The SAM domain-containing protein from Percomorphaceae poses a mixed chemical problem. Its site combines greasy leucines and aromatic rings with acidic and polar side chains, so a binder has to cover the former without stranding the latter away from water or a partner. All the structures and effects described here are computed, not measured.

Target sequence: HENEQQGTLQLRKINPTEEGQLVLDRNPLEWSVDEVVQFINSTDCASLANIFQEQDIDGQALLLLTLPTVQECMDLKLGPAIKLCHQIERVKVAFYRHNLKSNVGLA

Starting binder, with two helices: QEEKEEEKEEETKRLKRELFREFLKEQKENLADMYEELVELMKKAGKGGSPEEIAEVEKLMFQIEREFEKSFKKFMKELRKELKQ

Modelled complex:
């Protein structure tokens, strides 16, 4: 008996800034190190971008980083580590969900 | 004297970062065939992907993540032994 009133379309044109601003027309698994750095610079984790360059983290490696990995091997405190992992998860979710929704217009 | 301890800790952090970079390079090589398969599956799913094809992509990505986590646990055990010295 939740209040899922219809019109729960909380469409806020939010926007603009979050993850949706990263315009790469390639699969994140094919991102180069430079593209990963560009992505990190677009988020609230921009101060970490040089670590990604130093560690040669490309898209394949980026998507494997987990909370223990970033805390232990990148020496991140818990707060920044959670922010980074959240950004990585958003890349994964956006990629998969965008593909699933591509056929909505056909229904 | 305190400077020697700071210098030692900084050296330990540099060693850890170097070993981690080498670990990531090794994992990229070890997972290369699975990643190549994943990319091909995503190309197929993206063009006209059924829910089953998309699930296949997700399943393979999960397997890659699991293999990485197994290797990472072993790496951390060895890393901690190295850093105790």
């Amino acid at each position: 008996h939740e209040n899922e009133q219809q019109g729960t379309l909380q469409l806020r044109k939010i926007n603009p800034t979050e993850e949706g601003q990263l315009v790469l027309d390639r699969n994140p698994l094919e991102w180069s190190v430079d593209e990963v750095v560009q992505f990190i610079n677009s988020t609230d984790c921009a101060s970490l971008a040089n670590i990604f360059q130093e560690q040669d983290i490309d898209g394949q490696a980026l998507l494997l980083l987990t909370l223990p990995t970033v805390q232990e091997c990148m020496d991140l405190k818990l707060g920044p580590a959670i922010k980074l992992c959240h950004q990585i998860e958003r890349v994964k979710v956006a990629f998969y969900r965008h593909n699933l929704k591509s056929n909505v217009g056909l229904a | 004297q305190e400077e020697k301890e700071e210098e030692k800790e900084e050296e330990t952090k540099r060693l850890k970062r170097e070993l981690f970079r080498e670990f990531l390079k090794e994992q990229k090589e070890n997972l290369a065939d699975m990643y190549e398969e994943l990319v091909e599956l995503m190309k197929k799913a993206g063009k006209g992907g059924s829910p089953e094809e998309i699930a296949e992509v997700e399943k393979l990505m999960f397997q890659i993540e699991r293999e990485f986590e197994k290797s990472f646990k072993k790496f951390m055990k060895e890393l901690r032994k190295e850093l105790k010295q």

Each variant edits the binder and is compared with the reference, the best design up to that point.

## Variant 1

In silico, Arg21→Leu, Phe68→Trp and Phe72→Asn make affinity fall far below the reference's. In the starting binder, Arg21 hydrogen-bonds to target Gln55 through the backbone, Phe68 rests on target Leu64, and Phe72 covers target Pro68, Thr69 and Cys73. The variant cannot be placed reliably, so its contacts are unknown, though a small, polar asparagine seems a poor cover for that patch.

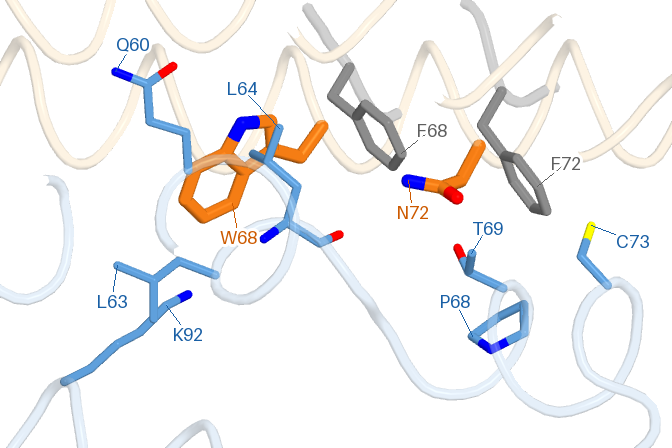
Phe72→Asn and Phe68→Trp laid onto the earlier pose near target Leu64, Pro68, Thr69 and Cys73, with old side chains gray, new ones orange and target residues blue. Only one of the repeated predictions is pictured each time, with dashes for its possible hydrogen bonds; the text follows the consensus of the predictions, so the two can differ.

## Variant 2

For Lys16→Arg, Phe20→Leu and Ile64→Phe, the prediction is much weaker binding. Arg16 keeps the lysine's bonds and adds a salt bridge to target Glu72, while Phe64 sits more firmly against target Leu64. But Phe20 spanned target Thr69 and Cys73, and leucine reaches only the cysteine, a loss that may outweigh those gains.

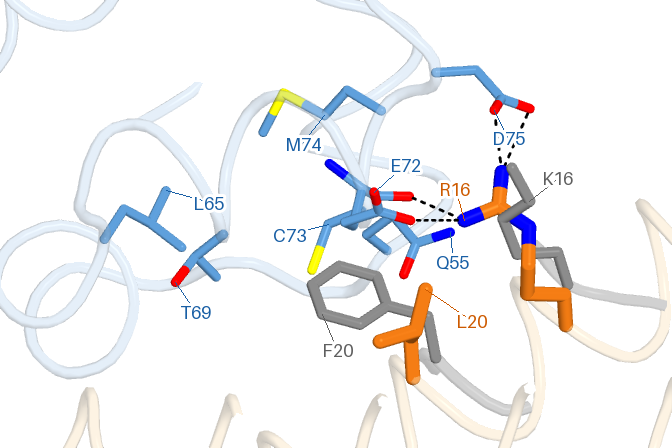
Phe20→Leu and Lys16→Arg beside target Thr69, Glu72, Cys73 and Asp75.

## Variant 3

With Tyr35→Phe, Met42→Leu and Gln63→Lys, we'd expect binding on par with the reference's. Phe35 gives up a hydrogen bond to the target's Gln60 backbone but still lies against Leu29, Gln60 and Leu64, suggesting the ring matters more than the hydroxyl. Leu42 extends the methionine's contact with target Phe95 to Asn99 and Leu100. Position 63 makes no lasting contact either way.

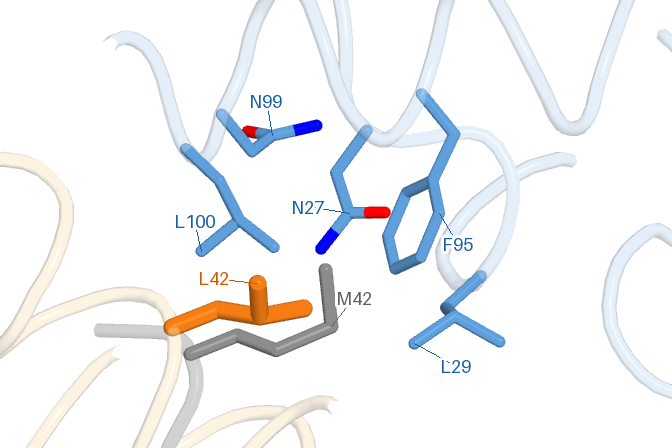
Met42→Leu near target Phe95, Asn99 and Leu100.

## Variant 4

Lys16→Glu, Lys28→Glu and Glu58→Lys sharply lower the computed affinity. The binder's two lysines formed salt bridges with target Asp75 and Asp58 respectively, while its Glu58 only grazed target Tyr96. No trustworthy pose emerges, but setting glutamates opposite aspartates plausibly turns attraction into repulsion.

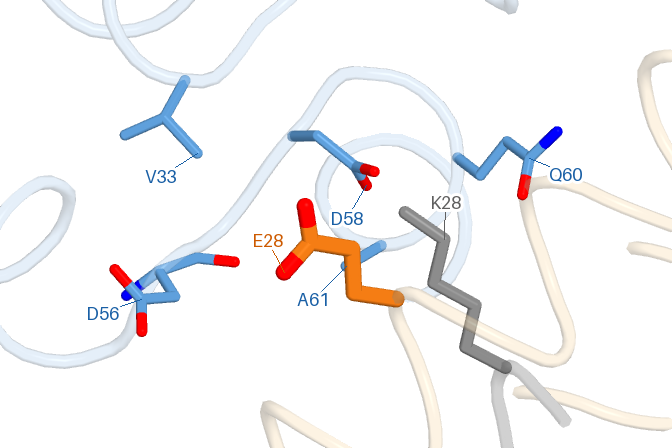
Lys28→Glu laid onto the earlier pose, near target Asp56, Asp58 and Gln60.

## Variant 5

Arg21→Leu with Leu38→Phe is predicted to weaken binding greatly. Leu21 touches target Gln55 and Asp56 without the old hydrogen bond, putting a greasy group on a polar surface. Phe38 adds target Phe95 to its Leu29 contact, but binder Leu24 leaves target Ile57 and binder Arg80 loses its salt bridge to target Glu72. Either edit could be responsible.

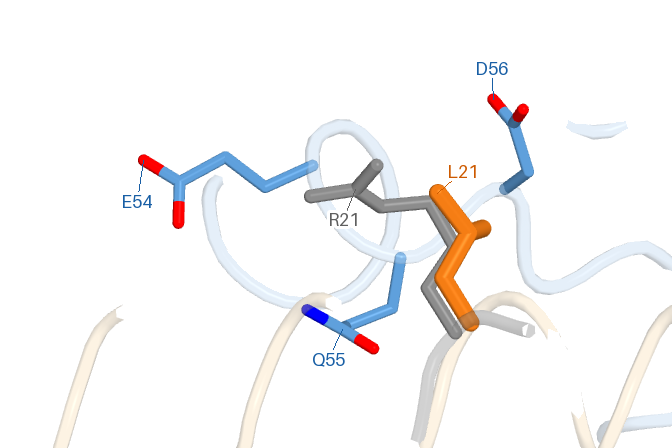
Arg21→Leu beside target Glu54, Gln55 and Asp56.

## Variant 6

From Lys16→Arg, Phe20→Tyr and Phe72→Glu, we'd expect weaker binding than the reference's. Tyr20 preserves the ring's contacts with target Thr69 and Cys73. The new glutamate hydrogen-bonds to Thr69 but abandons target Pro68 and Cys73, and Arg16 loses the lysine's hydrogen bond and salt bridge. Uncovering that nonpolar surface may be part of the cost.

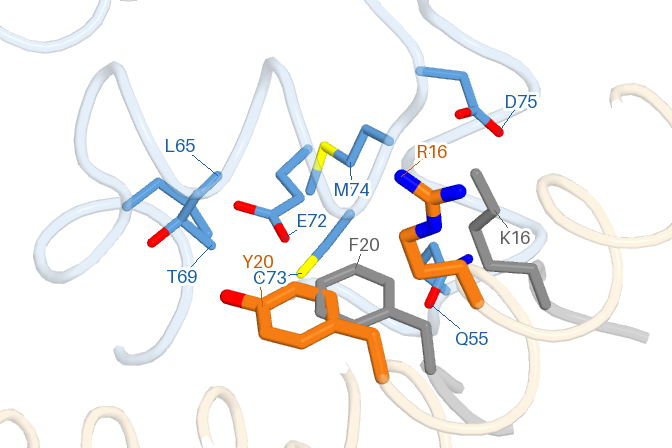
Phe20→Tyr and Lys16→Arg near target Thr69, Glu72, Cys73 and Asp75.

## Variant 7

Modelled affinity drops steeply with Arg17→Leu, Phe20→Ile and Glu65→Asn. The neutral replacements at 17 and 65 forfeit salt bridges to target Asp75 and Lys92, and binder Lys16 loses its bonds too. Ile20, like leucine earlier, holds target Cys73 but misses Thr69. Charge pairing and packing suffer together, so the blame can't be divided.

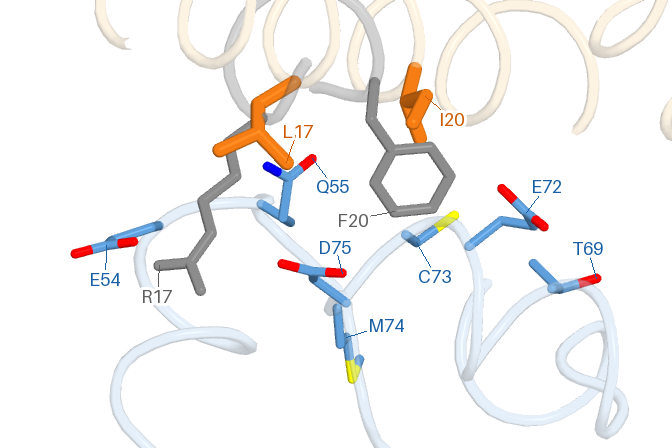
Phe20→Ile and Arg17→Leu near target Thr69, Cys73 and Asp75.

## Variant 8

The prediction for Phe20→Ile, Leu24→Phe and Phe75→Gln is far weaker binding. Ile20 again misses target Thr69, hinting that this spot needs a ring's reach. The bulkier Phe24 moves from target Ile57 to Ala61 and Leu65, and Gln75 loses a faint contact with target Cys73.

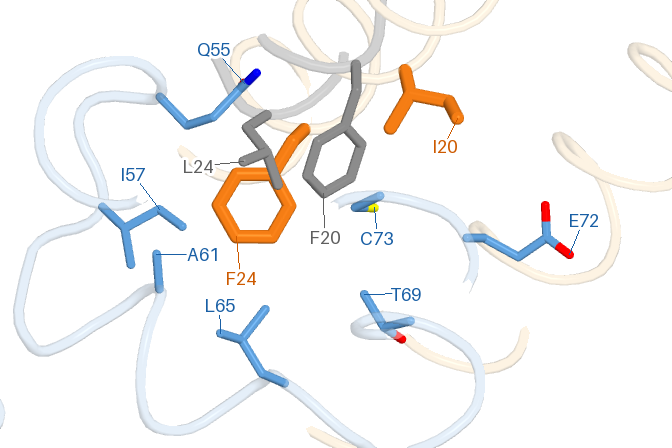
Phe20→Ile and Leu24→Phe among target Ile57, Ala61, Leu65, Thr69 and Cys73.

## Variant 9

With Val39→Tyr, Phe68→Leu and Arg80→Lys, we'd expect much weaker binding. Val39 sat against target Leu29, whereas the larger tyrosine meets the polar Asn27 and Asn99, perhaps a poorer match. Leu68 still touches target Leu64, but the shorter Lys80 loses the salt bridge to target Glu72.

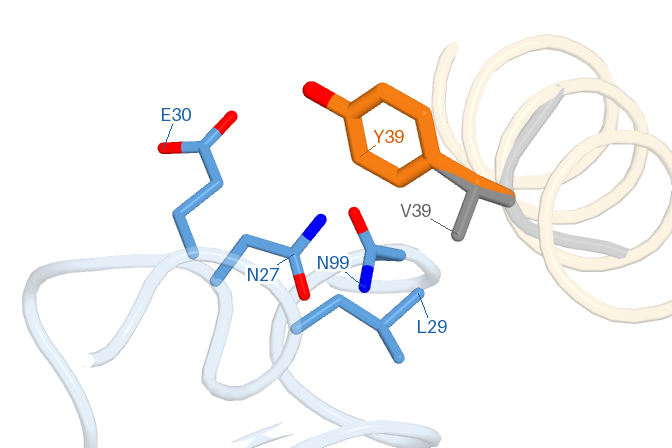
Val39→Tyr near target Asn27, Leu29 and Asn99, with the old binder laid onto the new pose.

## Variant 10

In silico, Arg21→Asn and Phe72→Trp cause a large decline in affinity. Asn21 hydrogen-bonds to target Gln55, and Trp72 keeps the phenylalanine's contacts while adding target Glu72. Yet binder Lys16 loses its bonds and binder Leu24 leaves target Ile57. The bigger ring or the shorter side chain at 21 may unsettle these neighbors.

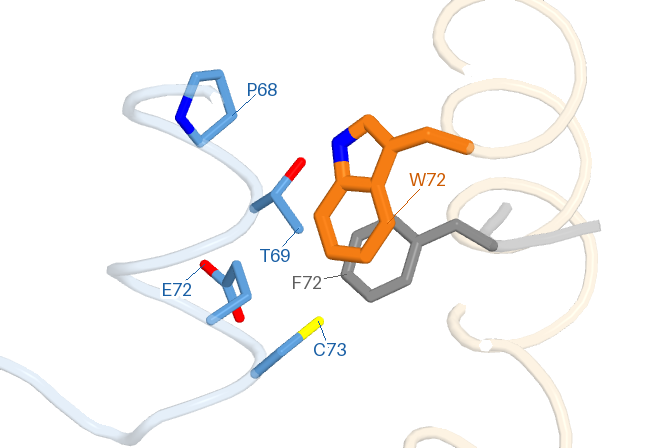
Phe72→Trp against target Pro68, Thr69, Glu72 and Cys73.

## Variant 11

Asp33→Pro, Tyr35→Phe and Lys43→Arg are predicted to strengthen binding. Phe35 again keeps its contacts with target Leu29, Gln60 and Leu64 without the hydrogen bond. Position 33 has no lasting target contact before or after, and Arg43 only brushes target Glu30, so the contacts don't explain the gain. All three edits carry forward into the new reference.

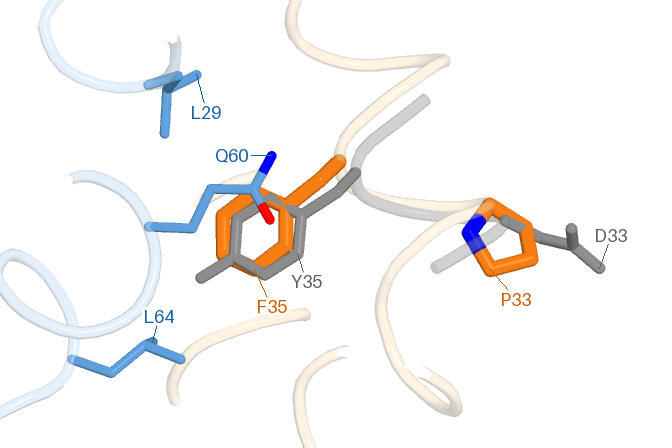
Tyr35→Phe and Asp33→Pro, with target Leu29, Gln60 and Leu64.

## Variant 12

For Met42→Leu and Met61→Ile, we'd expect binding stronger than the new reference's. Leu42 trades target Asn27 for Tyr96 while keeping Phe95, Asn99 and Leu100. Ile61 settles against Tyr96, which the methionine only skimmed. The binder shifts, bringing its Lys28 against target Gln60 and Ala61 and taking its Leu38 and Val39 off target Leu29.

Branched hydrophobic side chains may fit this aromatic patch more snugly, though Met42→Leu brought no net gain in variant 3's company. Both edits join the reference.

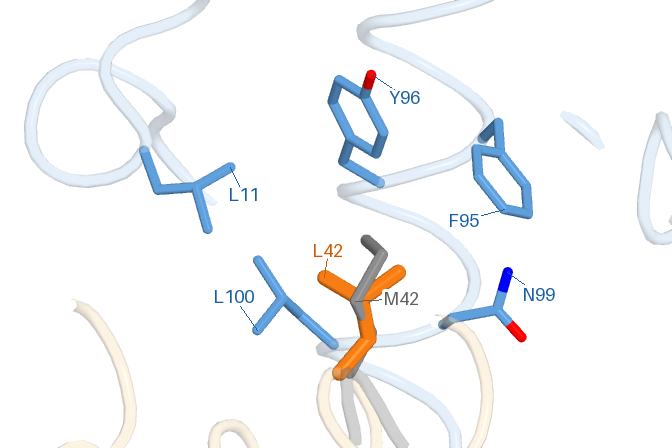
Met42→Leu near target Phe95, Tyr96, Asn99 and Leu100, with the old binder laid onto the new pose.

## Variant 13

Arg17→Lys and Glu53→Leu leave computed affinity about level with the reference's. By now Arg17 only skirts the target, and lysine finds a salt bridge with target Glu54, perhaps too exposed to water to add much. Binder position 53 stays clear of the interface.

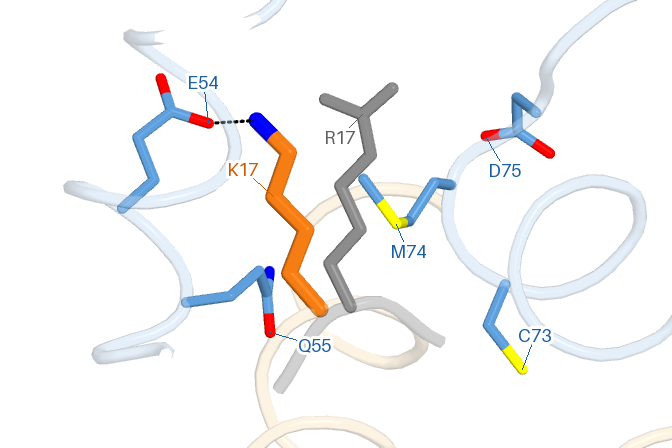
Arg17→Lys near target Glu54, Gln55 and Asp75.

## Variant 14

The prediction for Arg17→Lys, Ile54→Leu and Lys59→Arg is essentially unchanged binding. Lys17 again pairs with target Glu54 to no evident benefit, and neither conservative swap on the binder's second helix makes steady contact.

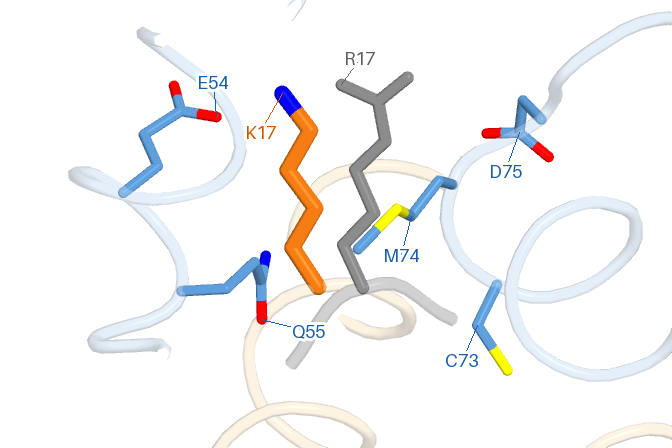
Arg17→Lys beside target Glu54, Cys73 and Asp75.

## Variant 15

With Phe68→Tyr and Lys73→Arg, we'd expect binding similar to the reference's. Tyr68 stays on target Leu64, reaches Thr66 and hydrogen-bonds to Thr69, a bond that may merely replace one with water. Binder Phe35 loses target Gln60, and binder position 73 remains out of contact.

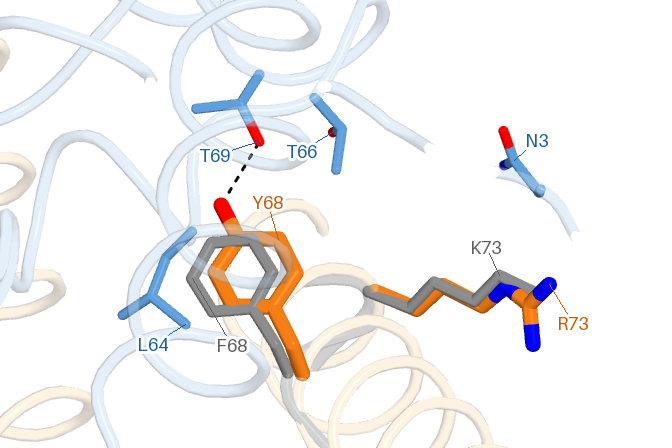
Phe68→Tyr and Lys73→Arg, with target Leu64, Thr66 and Thr69.

## Variant 16

Modelled affinity holds roughly steady with Lys47→Arg and Phe68→Asn. Position 47 swaps a glancing contact with target Asn103 for one with Ser102. Asn68 still touches target Leu64 and hydrogen-bonds to its backbone, so a ring seems dispensable here, at least in this pose.

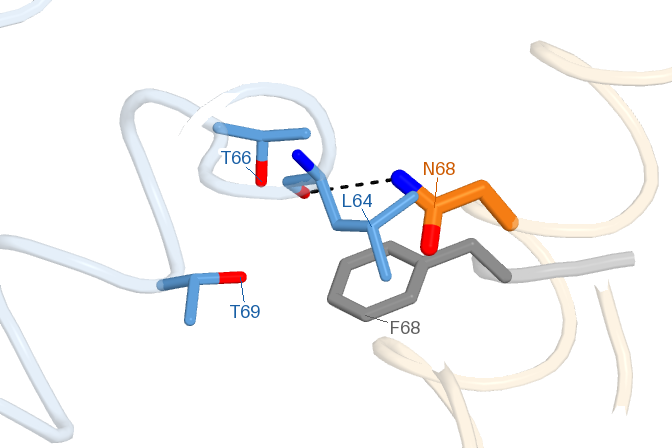
Phe68→Asn near target Leu64, Thr66 and Thr69.

## What the target wants

The best design overall is variant 12, carrying Asp33→Pro, Tyr35→Phe, Met42→Leu, Lys43→Arg and Met61→Ile. It is predicted to bind better than the start, with a confidently modelled interface.

Final sequence: QEEKEEEKEEETKRLKRELFREFLKEQKENLAPMFEELVELLRKAGKGGSPEEIAEVEKLIFQIEREFEKSFKKFMKELRKELKQ

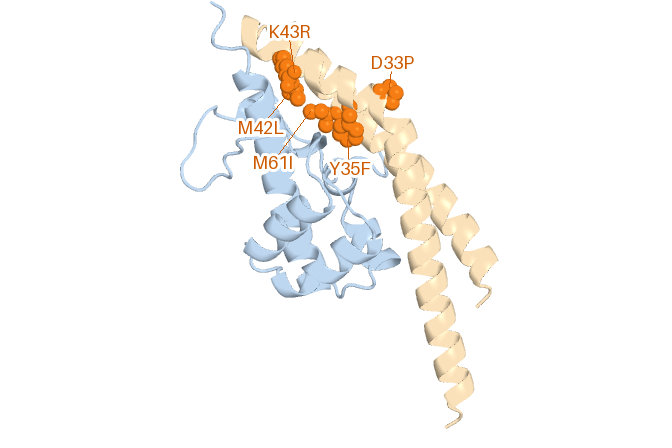
The final complex, target pale blue and binder pale orange, with side chains that differ from the start as orange spheres.

Because the edits came in groups, lessons about single positions are inferences. The predictions favor phenylalanines at binder positions 20 and 72, covering target Thr69 and Cys73, and at 35, over target Leu29 and Leu64. They favor aliphatic side chains at 24, against target Ile57 and Leu65, and at 38, 39, 42 and 61, around target Phe95 and Tyr96.

On the polar edges, they favor binder Lys16 and Lys28 opposite target Asp75 and Asp58, Arg21 beside target Glu54, Gln55 and Asp56, and Arg43 hydrogen-bonded to target Asn99. Binder position 17 accepts arginine or lysine, and 68 tolerates tyrosine or asparagine.

The changes to avoid are those seen in variants with weaker predicted binding: reversing the charges of Lys16 and Lys28, shortening Arg21, removing the ring at 20, replacing Phe72 with something polar or larger, and adding bulk at 24, 38 or 39.